Editing a minibinder against an antibiotic biosynthesis monooxygenase family protein from Streptomyces

Target sequence: MPMDSQPVNAPDSSVTFINIFEIAAEHVDAFVTQWEQRAALLSTKPGFLDSQLHRARSSQSRFQLVNVSHWESQEAWEAATADTEFQERTRAAREAPQTPITSSPGLYDVAAEFSA

Starting minibinder sequence: SYDFTPEVKGLAERFTRALVAGDEEALESFSEEELEEIIPYFDAHQNWGAMMRAERLLEKARRR

The two are predicted to dock like this:
Amino acid sequence: MPMDSQPVNAPDSSVTFINIFEIAAEHVDAFVTQWEQRAALLSTKPGFLDSQLHRARSSQSRFQLVNVSHWESQEAWEAATADTEFQERTRAAREAPQTPITSSPGLYDVAAEFSA
Amino acid sequence: SYDFTPEVKGLAERFTRALVAGDEEALESFSEEELEEIIPYFDAHQNWGAMMRAERLLEKARRR
């Protein structure tokens, strides 16, 4: 959530982070558990707004998980994800003996928006 | 997996410290060649924040 006292609107500088995961469906539950622990740390960092991890409704989807998170700025996201403790947890998850996972991270701006 | 030299690891560690500290002057001091060397390091370690900052600085350096 943007700070109430900011005359320069944080939404003008805000970014959306999306990470798309290819992982075998039978490994999704374990990944979600591990992801929650890393997300909890990330949620304490300056500029974090929110994060959701979406799981596919079909086990046949190539992309079983999609993370969508929002940050006050790209700089805030860059610093938060470079944090030493966060990097240690990410390394530990990557090195655990388990099924390969491919992630496709990126930063986005809203290009179009509609609501009901 | 890619093996990185101690020199590249040292550069990446210095870059990361500057990034976390918000030290823009230190970040701007990295040369094009140094940025090209550390980007693969950050990618391999899934440090995408550092990777993307290094990529942005590299693009800036190439426009000069």
């Amino acid at each position: 959530m943007p700070m109430d006292s900011q005359p320069v609107n944080a939404p003008d500088s805000s970014v959306t982070f999306i990470n798309i995961f290819e992982i075998a469906a039978e490994h999704v539950d374990a990944f979600v558990t591990q992801w929650e622990q890393r997300a909890a740390l990330l949620s304490t960092k300056p500029g974090f707004l929110d994060s959701q991890l979406h799981r596919a409704r079909s086990s046949q989807s190539r992309f079983q998980l999609v993370n969508v998170s929002h940050w006050e700025s790209q700089e805030a996201w860059e610093a938060a994800t470079a944090d030493t403790e966060f990097q240690e947890r990410t390394r530990a998850a990557r090195e655990a003996p388990q099924t390969p996972i491919t992630s496709s991270p990126g930063l986005y701006d809203v290009a179009a928006e509609f609501s009901a | 997996s890619y093996d990185f030299t101690p020199e590249v690891k040292g550069l990446a560690e210095r870059f990361t410290r500057a990034l976390v500290a918000g030290d823009e002057e230190a970040l701007e001091s990295f040369s094009e060649e140094e940025l090209e060397e550390i980007i693969p390091y950050f990618d391999a370690h899934q440090n995408w924040g550092a990777m993307m900052r290094a990529e942005r600085l590299l693009e800036k350096a190439r426009r000069r």

All structures and binding changes described here were predicted by computation, and none was checked by experiment.

The first mutant had asparagine in place of Gln46, phenylalanine in place of Asn47 and lysine in place of Arg56. Binder Gln46 had rested against target Arg94, Asn47 against Ala82 and Gln87, and Arg56 against Gln74, with salt bridges to Glu75 and Glu78. Predicted affinity was far lower. No reliable bound structure emerged, and the loss could not be assigned to any one edit.

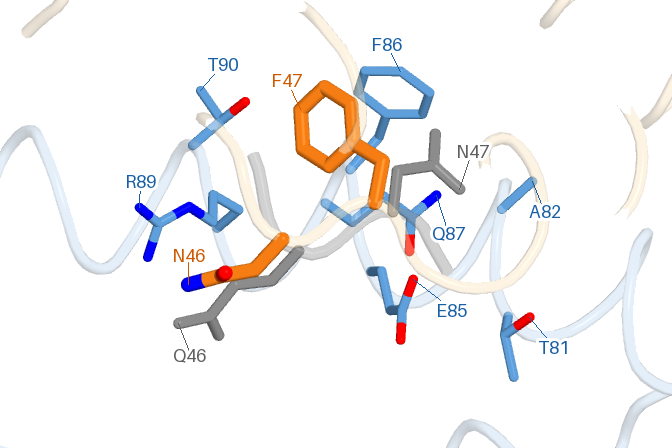
Phe47 and Asn46 near target Ala82, Gln87 and Thr90, with old side chains gray, new ones orange and target residues blue. Throughout, dashed lines are the polar contacts of just the one model drawn; the text counts only contacts that most of the models share.

Alanine in place of Val20 shortened a side chain in the binder's first helix that touched target Ala82. Predicted binding was improved, and this became the running best. Alanine still touched Ala82, so the contacts did not explain the gain.

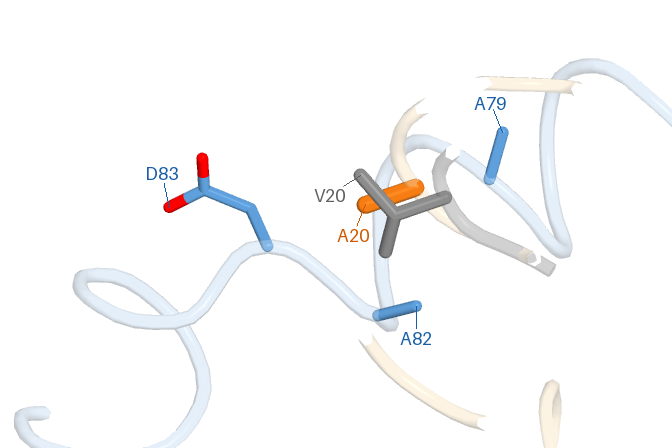
Alanine in place of Val20, beside target Ala79, Ala82 and Asp83.

Next came lysine in place of Leu19, which lay against target Glu78 and Ala82. The mutant was much less likely to bind, by the model, which could not place it with confidence. Burying a charge against this partly nonpolar surface probably cost more than nearby Glu78 could repay.

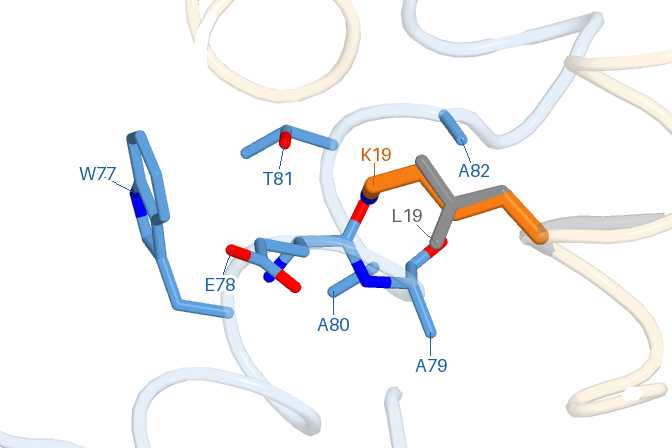
Lysine in place of Leu19, overlaid on the earlier pose near target Glu78 and Ala82.

Lysine in place of Arg53 altered a residue in the binder's fourth helix that packed against target Glu78 and formed a salt bridge with it. Predicted binding was essentially unchanged, and arginine stayed. Lysine kept the packing without the bridge, suggesting that this particular ion pair was dispensable.

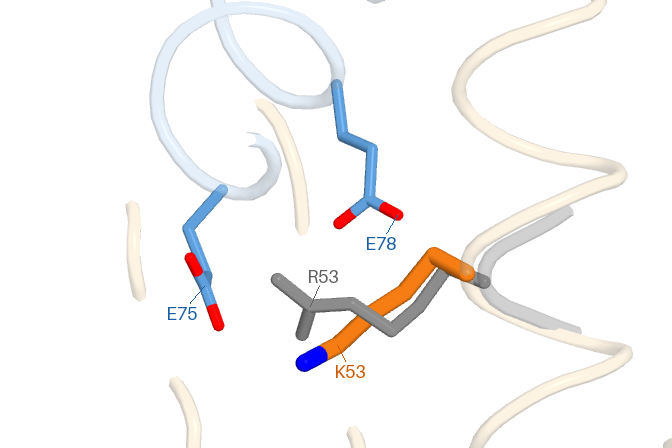
Lysine in place of Arg53, with target Glu75 and Glu78.

Another mutant combined methionine in place of Lys9, arginine in place of Ala20 and arginine in place of Met52. Binder Lys9 had no lasting contact, Ala20 touched target Ala82, and Met52 lay against Trp77 and Leu107. It was predicted to bind far more weakly, with no dependable pose. Either arginine may have put bulk and charge against a nonpolar spot, but neither was tested alone.

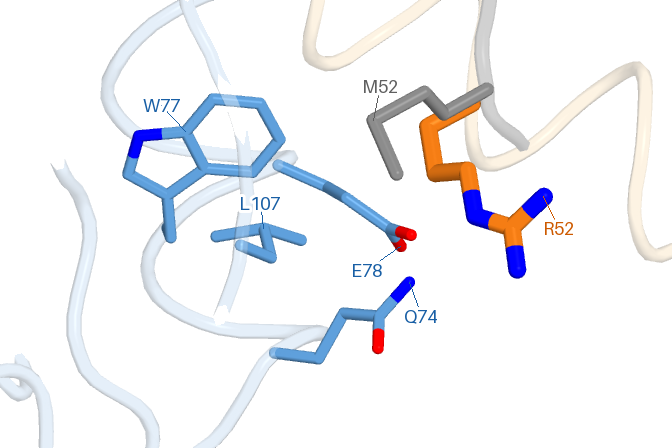
Arginine in place of Met52, near target Trp77 and Leu107.

Tyrosine in place of Arg53 put an aromatic ring where the binder had paired with target Glu78. Predicted affinity dropped sharply, and the binding geometry became uncertain. Since lysine had been tolerated, this acidic site seemed to prefer a flexible, positive side chain to a rigid, neutral ring.

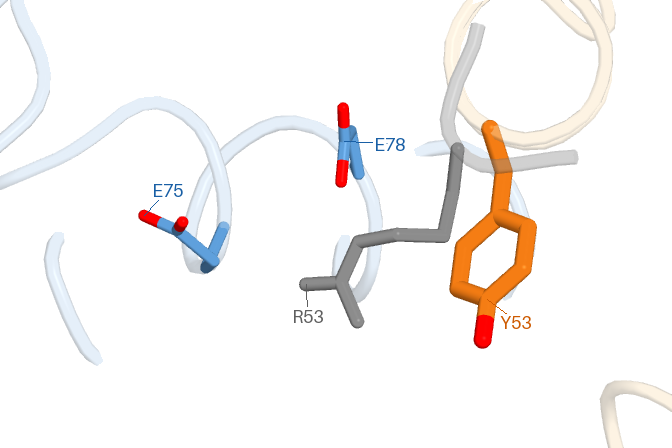
Tyrosine in place of Arg53, with target Glu75 and Glu78.

Serine in place of Met52 trimmed the binder side chain that reached target Trp77 and Leu107. The model rated this mutant more likely to bind, and it became the running best. Serine gave up Leu107, packed against Trp77 and Glu78, and formed hydrogen bonds with Gln74 and Glu78. A small hydroxyl group apparently served the polar face of this target helix better than a long hydrophobic chain.

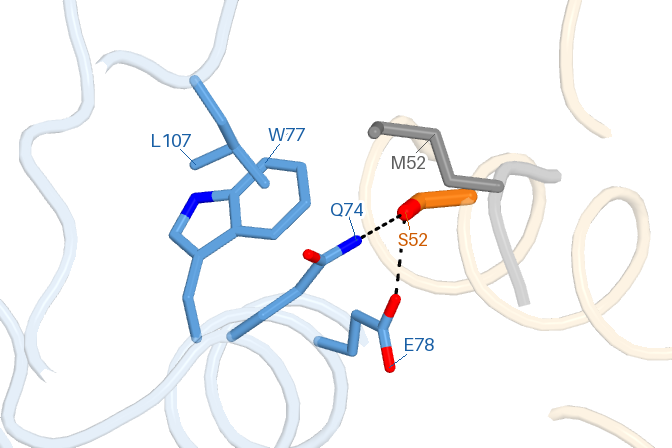
Serine in place of Met52, among target Gln74, Trp77, Glu78 and Leu107.

Glutamine in place of Leu19, asparagine in place of Ala50 and glycine in place of Arg53 were tried together. Binder Leu19 had covered target Glu78, Ala79 and Ala82, Arg53 had paired with Glu78, and Ala50 had no regular partner. Predicted binding was greatly reduced, and no convincing complex formed. Added polarity at 19, lost charge at 53 or a destabilized binder helix could each have contributed.

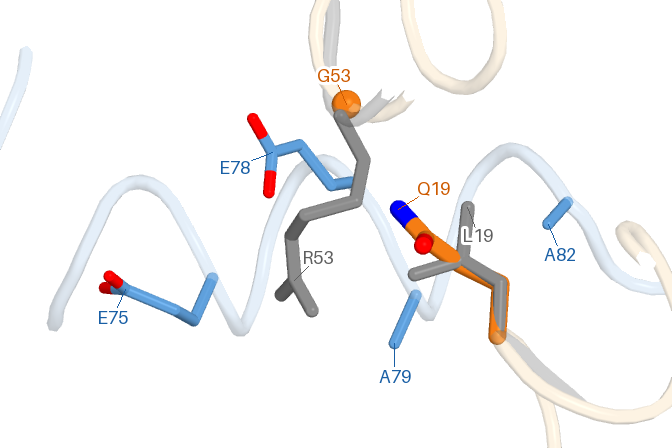
Gln19 and Gly53 overlaid on the earlier pose, near target Glu78, Ala79 and Ala82.

Histidine in place of Arg56 changed the binder residue that touched target Gln74 and formed salt bridges with Glu75 and Glu78. The mutant was predicted to bind much more weakly. Histidine held no persistent contact with the target, probably because it is shorter and mostly uncharged at neutral pH.

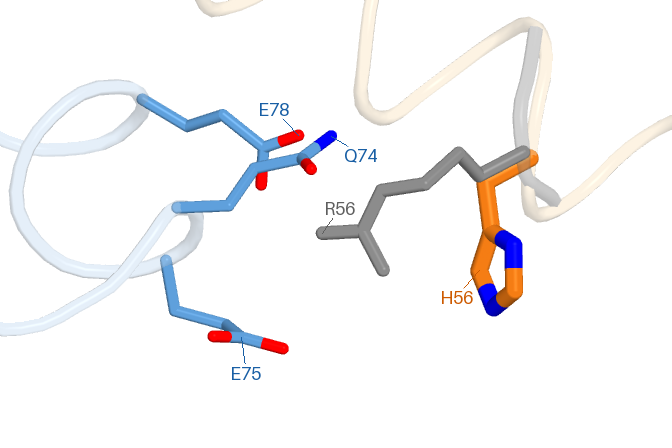
Histidine in place of Arg56, facing target Gln74, Glu75 and Glu78.

Valine in place of Ala20, still beside target Ala82, restored the binder's original residue. Predicted affinity was higher, making this the running best. Valine also touched Ala82, while binder Asn47 gained contact with Ala82 and lost a hydrogen bond to Gln87. The opposite swap had helped before Ser52 was present, so the preference may have depended on context or reflected variability in the predictions.

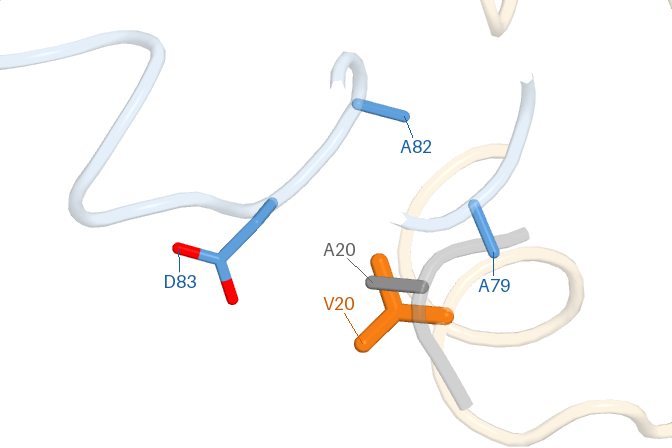
Valine in place of Ala20, beside target Ala79, Ala82 and Asp83.

The next mutant carried valine in place of Thr16, lysine in place of Asp43 and glutamate in place of Met51. Of these binder residues, only Thr16 had consistently touched the target, at Ala82. Predicted binding was improved, and all three edits entered the running best. Val16 only grazed Ala82, and Lys43 and Glu51 found no stable partners on the target. The contacts did not account for the gain, and no single edit could be credited.

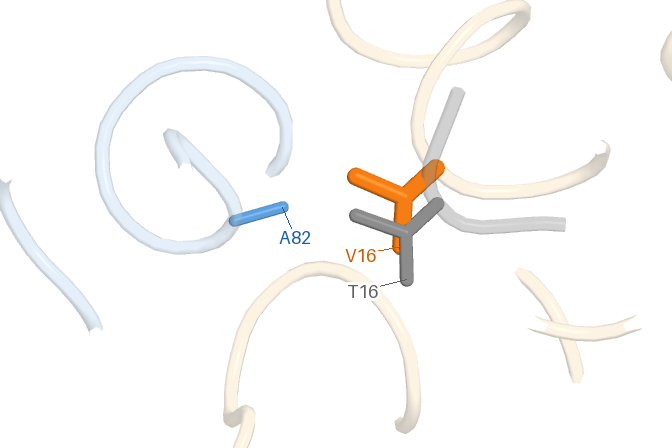
Valine in place of Thr16, next to target Ala82.

Isoleucine in place of Gly49 added a side chain where the binder's fourth helix made a backbone hydrogen bond to target Thr81. By the model, binding became far less likely, and no trustworthy pose was found. The helices probably approached too closely there to admit a branched side chain.

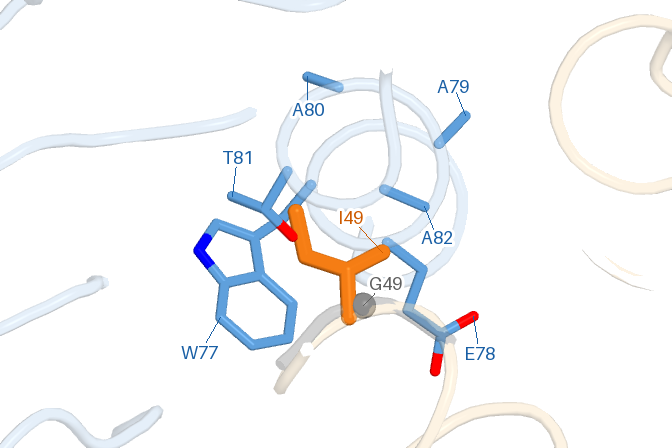
Isoleucine in place of Gly49, overlaid on the earlier pose near target Trp77, Glu78 and Thr81.

Arginine in place of Val20, phenylalanine in place of Trp48 and alanine in place of Ser52 made up the following mutant. Binder Val20 had brushed target Ala79, Ala82 and Asp83, Trp48 had nestled against Phe17, Trp77 and Pro105, and Ser52 had hydrogen-bonded to Gln74 and Glu78. Predicted affinity was much lower. Arg20 gained a salt bridge to Asp83 and a hydrogen bond to Thr84, Phe48 kept tryptophan's partners, and Ala52 touched only Trp77. Binder Leu19 also lost Ala79, and Arg53 lost a backbone hydrogen bond to Glu78. The missing hydroxyl, the smaller ring or a shift caused by arginine may have outweighed the new bonds.

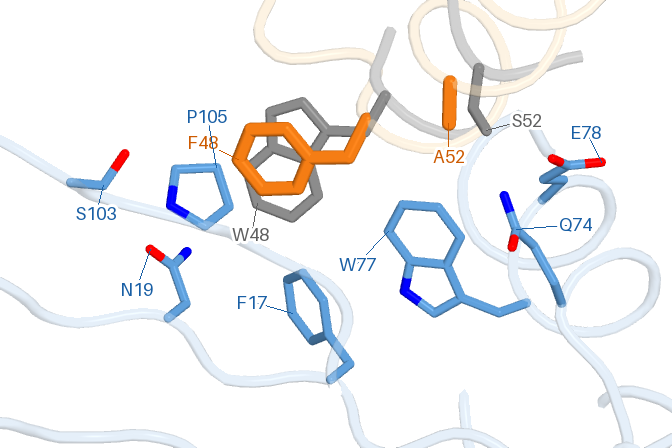
Phe48 and Ala52 with target Phe17, Gln74, Trp77, Glu78 and Pro105.

Valine in place of Leu19 shortened the binder side chain spanning target Glu78, Ala79 and Ala82. Predicted binding stayed about the same, and leucine was retained. Valine reached only Glu78, but binder Val20 now packed against Ala82, perhaps compensating. Given the lysine result, nonpolar character seemed to matter more here than exact size.

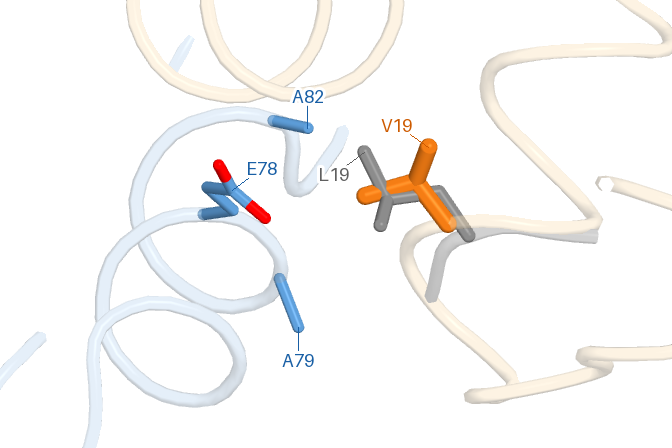
Valine in place of Leu19, with target Glu78, Ala79 and Ala82.

Lysine in place of Gly49 revisited the binder's backbone contact with target Thr81. This mutant was predicted to bind far more weakly and had no well-defined pose. A flexible, charged chain fared as poorly as isoleucine, which pointed to a lack of room.

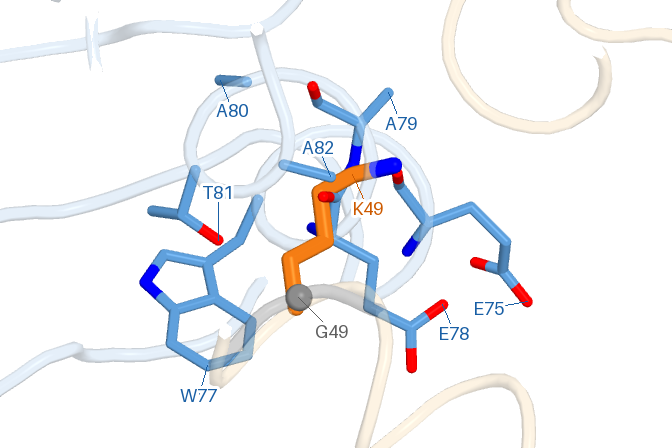
Lysine in place of Gly49, overlaid on the earlier pose near target Glu78 and Thr81.

Arginine in place of Gln46 altered a binder loop residue that lay against target Arg94 and hydrogen-bonded to it. Predicted binding was strongly reduced, and the model could not settle on a complex. Repulsion between the two arginines was a likely cause.

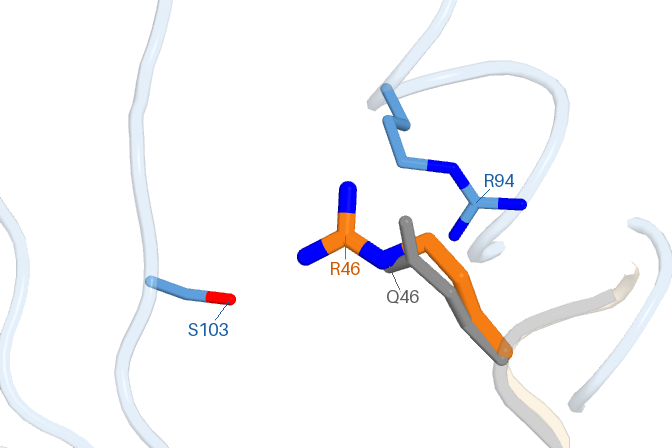
Arginine in place of Gln46, overlaid on the earlier pose near target Arg94 and Ser103.

The best design overall was the running best after the edits at 16, 43 and 51. It differed from the start by Val16, Lys43, Glu51 and Ser52, with Val20 restored. Its predicted affinity was far higher than the start's, and its interface was modelled with confidence.

Final minibinder sequence: SYDFTPEVKGLAERFVRALVAGDEEALESFSEEELEEIIPYFKAHQNWGAESRAERLLEKARRR

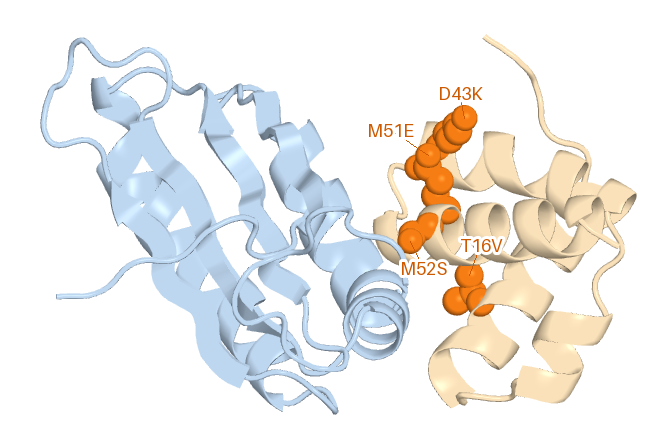
The final complex, with the target pale blue, the binder pale orange and side chains that differ from the start as orange spheres.

The predictions favored a binder that lay closely along the target helix running from Gln74 to Ala82. At its acidic end, around Glu75 and Glu78, they favored arginine at binder position 56, arginine or lysine at 53, and serine at 52 to hydrogen-bond with Gln74 and Glu78. Farther along, they favored glycine at 49 against Thr81 and a nonpolar leucine or valine at 19, with valine or alanine nearby at 20. Binder Trp48 covered target Phe17, Trp77 and Pro105, and Asn47 met Ala82 and Gln87, although neither was edited alone. Neutral, polar glutamine at 46 suited target Arg94. The changes to avoid, by the model, were bulk at 49, positive charge at 19 or 46, and the rings tried opposite the glutamates, tyrosine at 53 and histidine at 56.